# Changing a nanobody's interface with a glyoxalase-family protein

The target is a glyoxalase/bleomycin resistance protein/dioxygenase from Actinomycetes: MTGRWPALFSGWRENVVMVTFKINLLVVYTADLDACGEFYGRLGLRFTRERHGSGPEHLAATLADGSVLELYPARSGVPTGRLRLGLTVDPGTTEPPLPPGCHVLQDPDGRTVDLQVGIR

The starting binder is a 125-residue nanobody: QVQLVESGGGLVQTGGSLRLSCAASGRTSSINAMGWFRQAPGKEREFVSSIRWSSGRPFYANSVKGRFTISRDNAKNTVYLQMNSLKAEDTAVYYCAANTNPFTVLNRISDADYWGQGTQVTVSS

A model of the two together, with the target as the first chain:
Amino acid sequence: MTGRWPALFSGWRENVVMVTFKINLLVVYTADLDACGEFYGRLGLRFTRERHGSGPEHLAATLADGSVLELYPARSGVPTGRLRLGLTVDPGTTEPPLPPGCHVLQDPDGRTVDLQVGIR
Amino acid sequence: QVQLVESGGGLVQTGGSLRLSCAASGRTSSINAMGWFRQAPGKEREFVSSIRWSSGRPFYANSVKGRFTISRDNAKNTVYLQMNSLKAEDTAVYYCAANTNPFTVLNRISDADYWGQGTQVTVSS
């Protein structure tokens, strides 16, 4: 065909460059910051209380891959709607310890948490 | 296997105070949290307050924060709800609840494994 495009189209079997991205921040709005902090804390998340400028006090936890989960008080009492979180934790992380395998939990705002407790 | 018995309900004027009690008996060693829900006529039962048994950490519905205080007496297997600055909107049957699942805070009806019979609180002007 035309020479407007380089010879890259002439049947080359080049490797596709994979664009890699990850979730690095998740903000969950809750009707009850203390209740949600307690729930996720029992799963093993260690929260720091934070406040940015004149904004609301919130909770932040850094996960093993460097991503951040934040809990914010919901404006006008309207929490983040339906959300299903899949989380993986090492054995012995939850308090009390859960046996290895998949556990389905409900957070204080009614969101589903699929918790995978590792075997190793 | 756990029985819950409420007491302390009654009639009180707006701005007044009441203290509810709930005593647990039976297999109480498995209790994770105890708390209170309420149901006004024609409305669904709603969360009021709960307390985690092991730590004493309280949780409150937004509508009662600052006015109600939950506390516990481990020796008597009893929780208390001190209700201050009562409003007409607080009129309801108050139900004691308990659960055994440590991964809940007992703030949802579906979290409760045991219920008391209820005690009426009426706030009149």

Numbering runs sequentially along each chain, without an antibody scheme. All structures and binding outcomes here come from computation rather than measurement.

The site combines a helical stretch of the target, including A35, E38, F39 and R42, with loops around P96 and P108 and a strand carrying L105. The nanobody's CDR2 loop faces the helix through R52, R57 and F59, while CDR3 reaches both helix and loops. Each variant is compared with the baseline, the best design so far, which is initially the starting nanobody.

## Variant 1: F103P

Basically, F103P pushes predicted binding sharply downward. In the baseline, F103 of CDR3 lies against target R42, L43, T94, E95, P96 and L98. With proline, the binder has no reliable placement. Proline has less reach and restricts the backbone, and either property could be responsible.

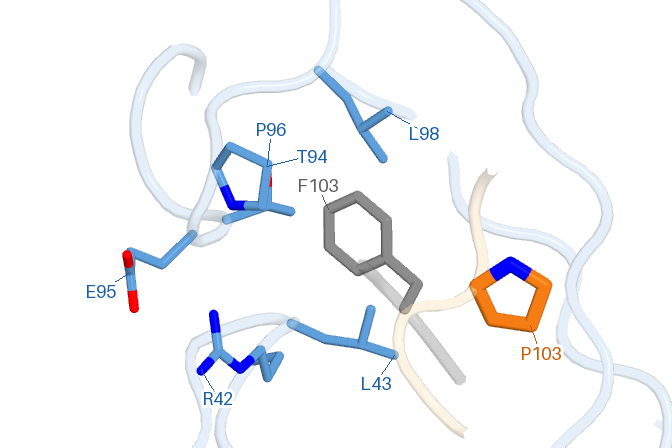
F103P is overlaid on the baseline pose, with the old side chain gray, the new one orange and target R42, L43, T94, E95, P96 and L98 blue. These views use one predicted model apiece and draw its polar contacts as dashes; some don't hold up in repeat predictions, and the text doesn't count them.

## Variant 2: V105K

In silico, V105K should greatly lower affinity for the target. V105 of CDR3 nestles against target A35, E38 and P108, whereas the lysine variant finds no convincing fit. Lysine could in principle pair with E38, but this spot probably cannot accommodate a long, charged side chain.

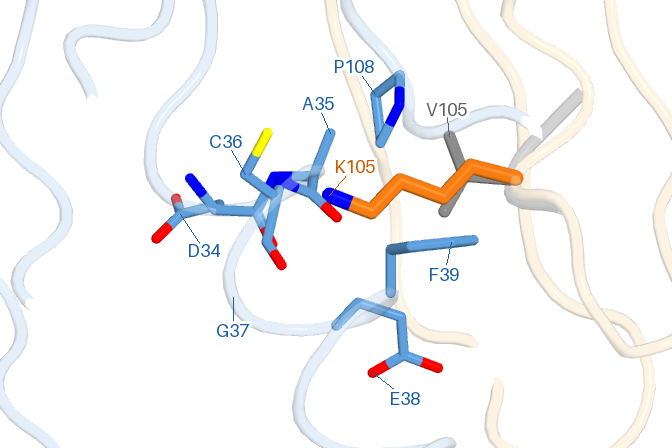
V105K is overlaid on the baseline pose near target A35, E38, F39 and P108.

## Variant 3: R52E

The short version for R52E: likely much worse binding. R52 of CDR2 forms a salt bridge with target E38 and also touches the like-charged target R42. Glutamate leaves the binding mode uncertain, perhaps because repulsion from E38 outweighs any attraction to R42.

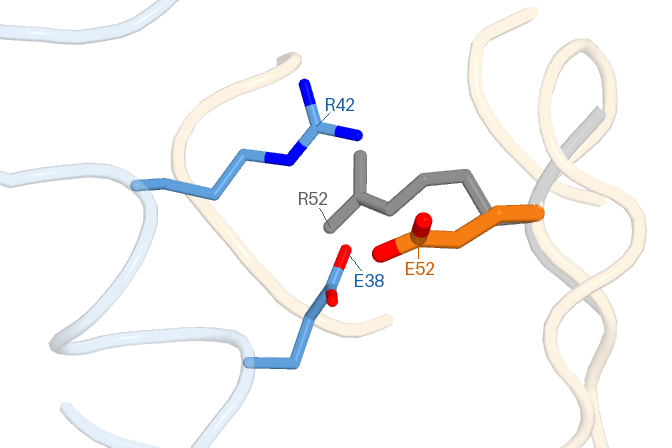
R52E is overlaid on the baseline pose beside target E38 and R42.

## Variant 4: N32Y

If N32Y is engineered into this binder, the target is expected to find it a looser partner. Neither side chain at this CDR1 position makes lasting contact with the target. Elsewhere, binder framework residue N62 loses its hydrogen bond to the backbone of target A31. The effect seems indirect, and the contacts do not establish its cause.

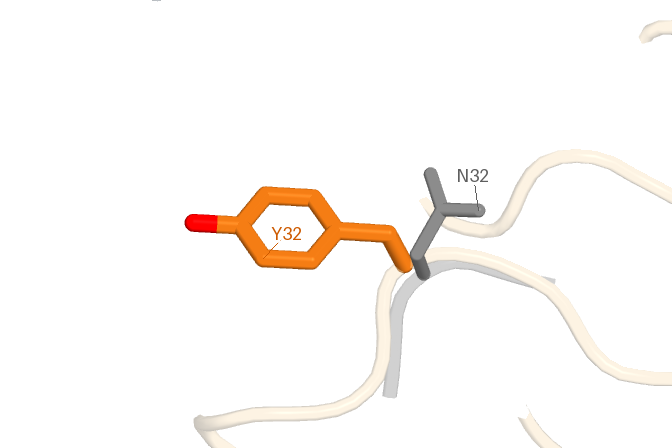
N32Y is shown with no target residue close enough to draw.

## Variant 5: D111N

The binder with D111N is a weaker predicted hit than the baseline. This CDR3 residue stays off the target in both forms. However, binder N62 loses its bond to target A31, binder N107 loses its packing against target P108, and binder R108 leaves target G110. The aspartate's charge may help hold CDR3 in shape.

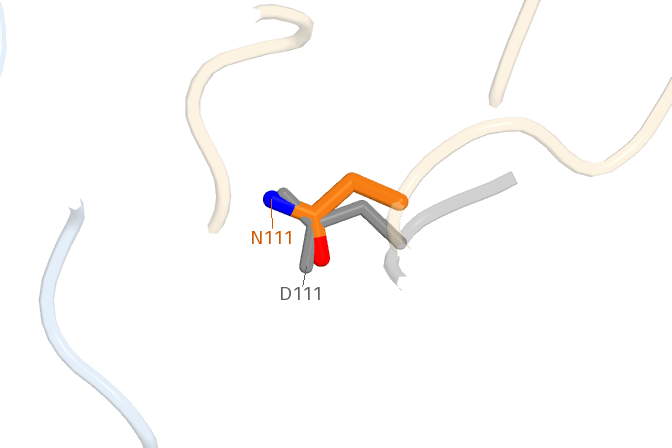
D111N is shown with no target residue within drawing range.

## Variant 6: R57E

If we introduce R57E, we expect much looser binding. R57 of CDR2 rests against target E38 and forms a salt bridge with it. Reversing the charge yields no dependable complex. Although glutamate would remove a like-charge pairing with target R49, it probably suffers more from facing the target's acidic D34 and E38.

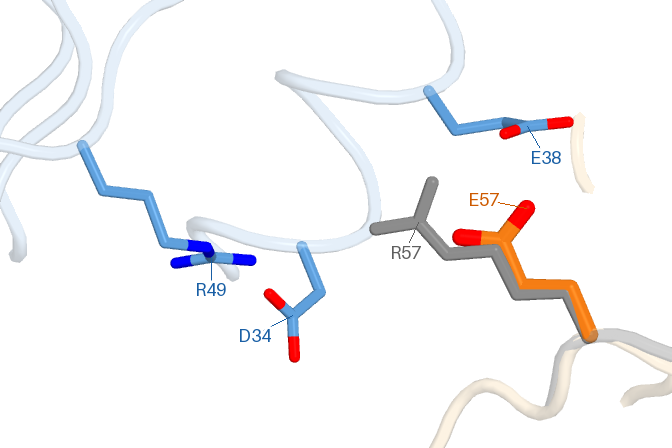
R57E is overlaid on the baseline pose near target D34, E38 and R49.

## Variant 7: F103R

Basically, F103R sends modelled binding steeply downward. The phenyl ring's contacts give way to an unresolved binding mode. Arginine would bring positive charge beside target R42 and the nonpolar L43, P96 and L98, which suggests that bulk cannot make up for unsuitable chemistry.

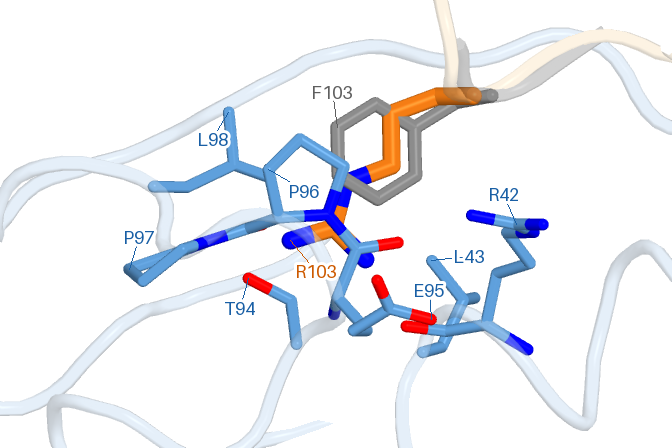
F103R is overlaid on the baseline pose near target R42, L43, P96 and L98.

## Variant 8: R108G

In silico, R108G should lower affinity substantially. R108 of the binder's CDR3 leans on target P108 and G110, and without it the nanobody cannot be placed with confidence. Glycine removes the contacting side chain and may also loosen the loop. The starting design remains the baseline.

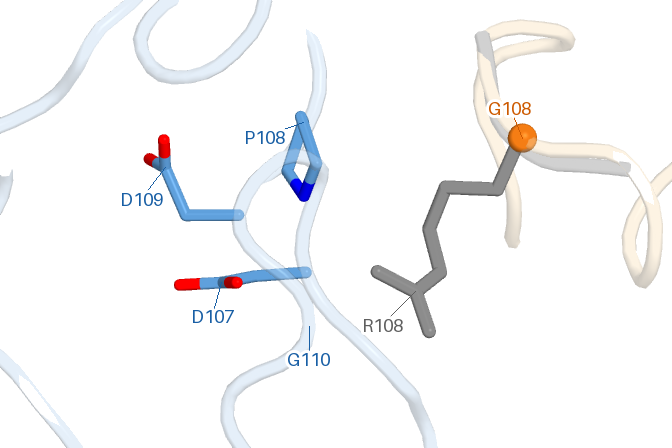
R108G is overlaid on the baseline pose beside target D107, P108, D109 and G110.

## Variant 9: S54D

The short version for S54D: likely better binding. S54 of CDR2 only grazes target R42, whereas aspartate forms a salt bridge with it. The new charge pair apparently outweighs the loss of the hydrogen bond between binder N62 and target A31, so that bond is not essential. S54D is carried forward into the baseline.

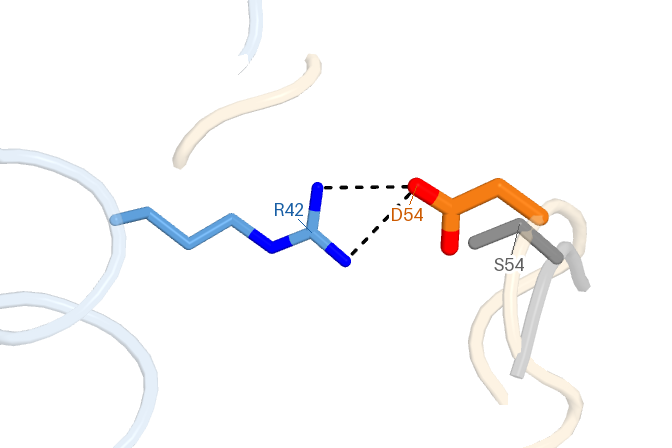
S54D is shown beside target R42.

## Variant 10: R57Y

If R57Y is engineered into this binder, the target is predicted to find it a far looser partner. The salt bridge and packing with target E38 disappear, and tyrosine merely brushes target D34. Together with R57E, this suggests that the position needs positive charge as well as reach.

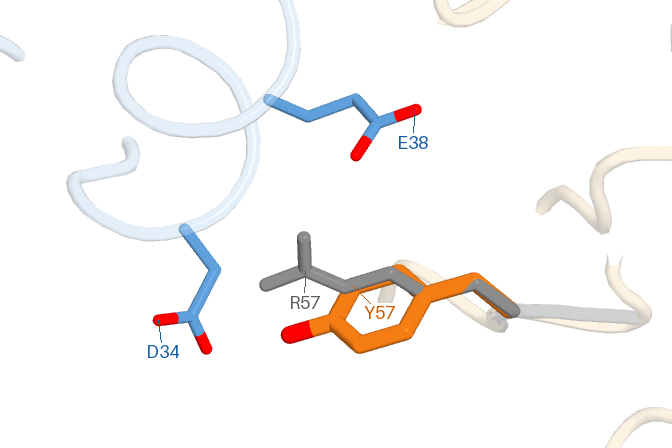
R57Y is shown with target D34 and E38.

## Variant 11: F103I

The binder with F103I is a stronger predicted hit than the baseline. Isoleucine keeps contact with target R42 and L98 but trades L43, T94, E95 and P96 for F39 and L105. Its branched, nonpolar side chain may fit these hydrophobic residues better than a flat ring, without proline's constraint or arginine's charge.

Meanwhile, binder R52 loses its salt bridge to target E38, and binder R57 is no longer near the like-charged target R49. F103I joins S54D in the baseline.

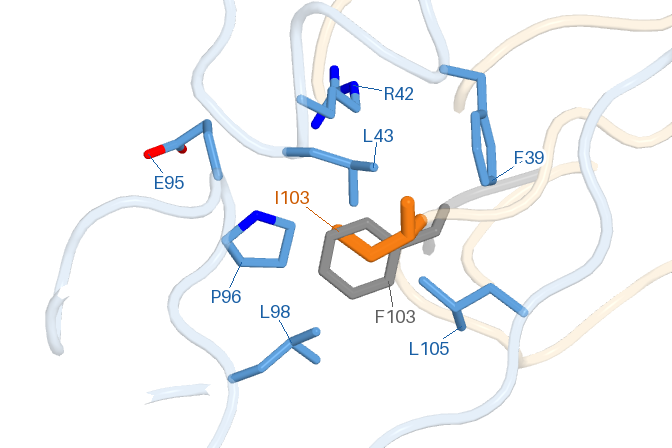
F103I is shown among target F39, R42, L43, E95, P96, L98 and L105.

## Variant 12: N101I

If we introduce N101I, the prediction is much looser binding. N101 of CDR3 makes only glancing contact with target L105, yet the isoleucine variant has no well-defined docking position. So light a contact does not explain the loss, although asparagine may support the loop's conformation.

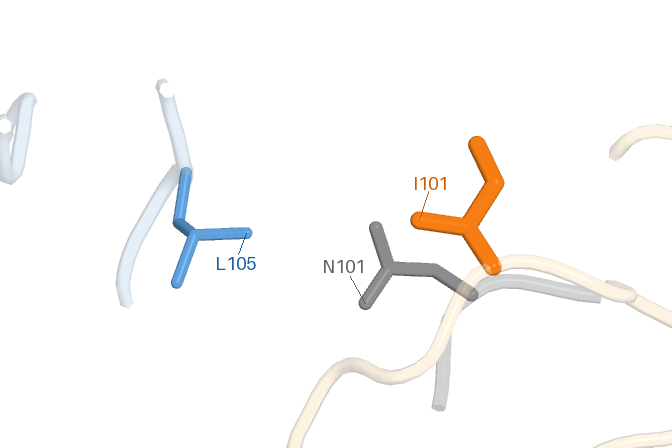
N101I is overlaid on the baseline pose near target L105.

## Variant 13: P102A

Basically, P102A pushes computed binding far downward. P102 of CDR3 sits against target P96, and with alanine no trustworthy arrangement emerges. The proline ring plausibly supplies both a contact surface and backbone rigidity next to binder I103.

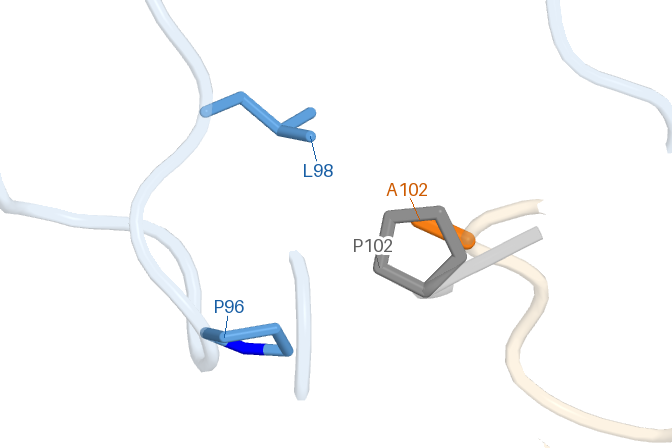
P102A is overlaid on the baseline pose beside target P96 and L98.

## Variant 14: V105A

In silico, V105A should sharply reduce affinity. Alanine gives up valine's contacts with target A35 and E38 and scarcely reaches target P108. A new contact between binder R108 and target D109 does not compensate. Read alongside V105K, this points to a space suited to a medium-sized, nonpolar side chain.

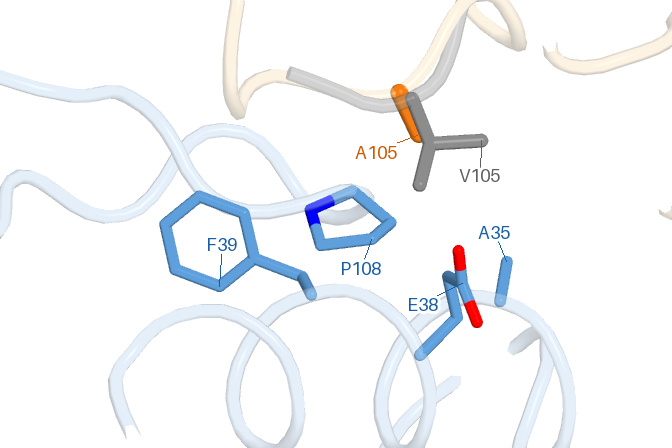
V105A is shown with target A35, E38, F39 and P108.

## Variant 15: P102R

The short version for P102R: likely far worse binding. Arginine only skims target P96, where proline sits snugly, and neighbouring binder I103 loses contact with target L105. Since smaller and larger replacements both fare badly, proline's particular shape probably matters.

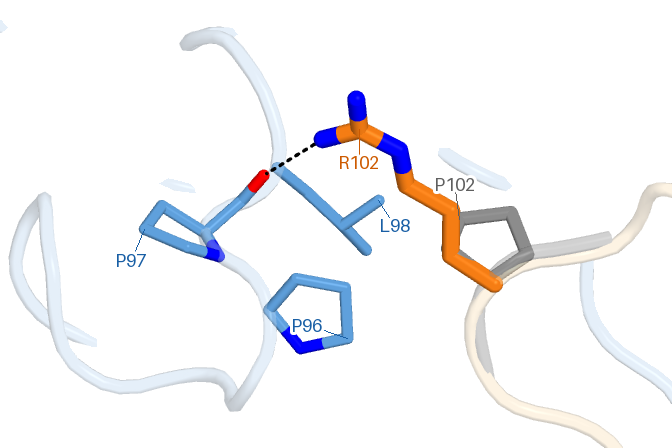
P102R is shown with target P96, P97 and L98.

## Variant 16: D54Y

If D54Y is engineered into this binder, the target is expected to find it a much looser partner. Tyrosine cannot keep aspartate's salt bridge to target R42, and the modelled complex becomes uncertain. Serine also lacks that bridge yet allows docking in the starting design, so tyrosine's bulk may add to the damage.

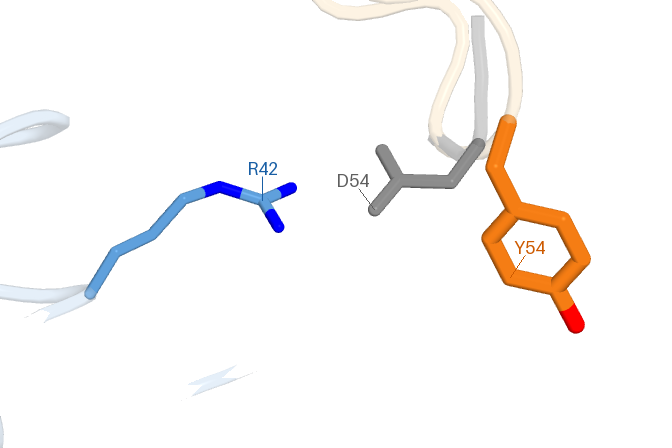
D54Y is overlaid on the baseline pose beside target R42.

## The final design and what the target wants

The best design carries S54D and F103I, and its predicted binding is far better than that of the starting nanobody, with a confidently modelled interface.

Its sequence is: QVQLVESGGGLVQTGGSLRLSCAASGRTSSINAMGWFRQAPGKEREFVSSIRWDSGRPFYANSVKGRFTISRDNAKNTVYLQMNSLKAEDTAVYYCAANTNPITVLNRISDADYWGQGTQVTVSS

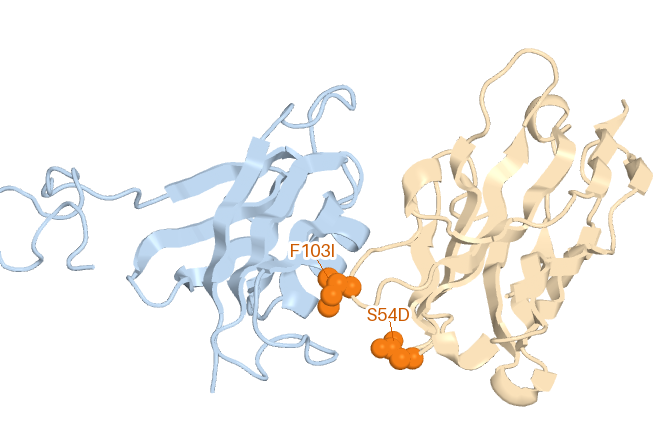
The final complex shows the target in pale blue and the binder in pale orange, with the S54D and F103I side chains as orange spheres.

In CDR2, the predictions favor charges that complement the target helix: acidic D54 opposite target R42 and basic R57 opposite target E38. Binder R52 and F59 add packing, although F59 is never varied.

In CDR3, they favor close nonpolar fit: rigid P102 against target P96, branched I103 against target F39, L98 and L105, and compact V105 between target A35 and P108. Binder N107, also unvaried, hydrogen-bonds to the backbone of target P108, while the long side chain of binder R108 covers the same loop.

The predictions argue against acids at binder positions 52 and 57, tyrosine at 54 or 57, long basic side chains at 102, 103 or 105, proline at 103, and trimming 102, 105 or 108. They also favor keeping binder N32, N101 and D111, where the changes tried weaken modelled binding even though these residues have little or no direct contact with the target.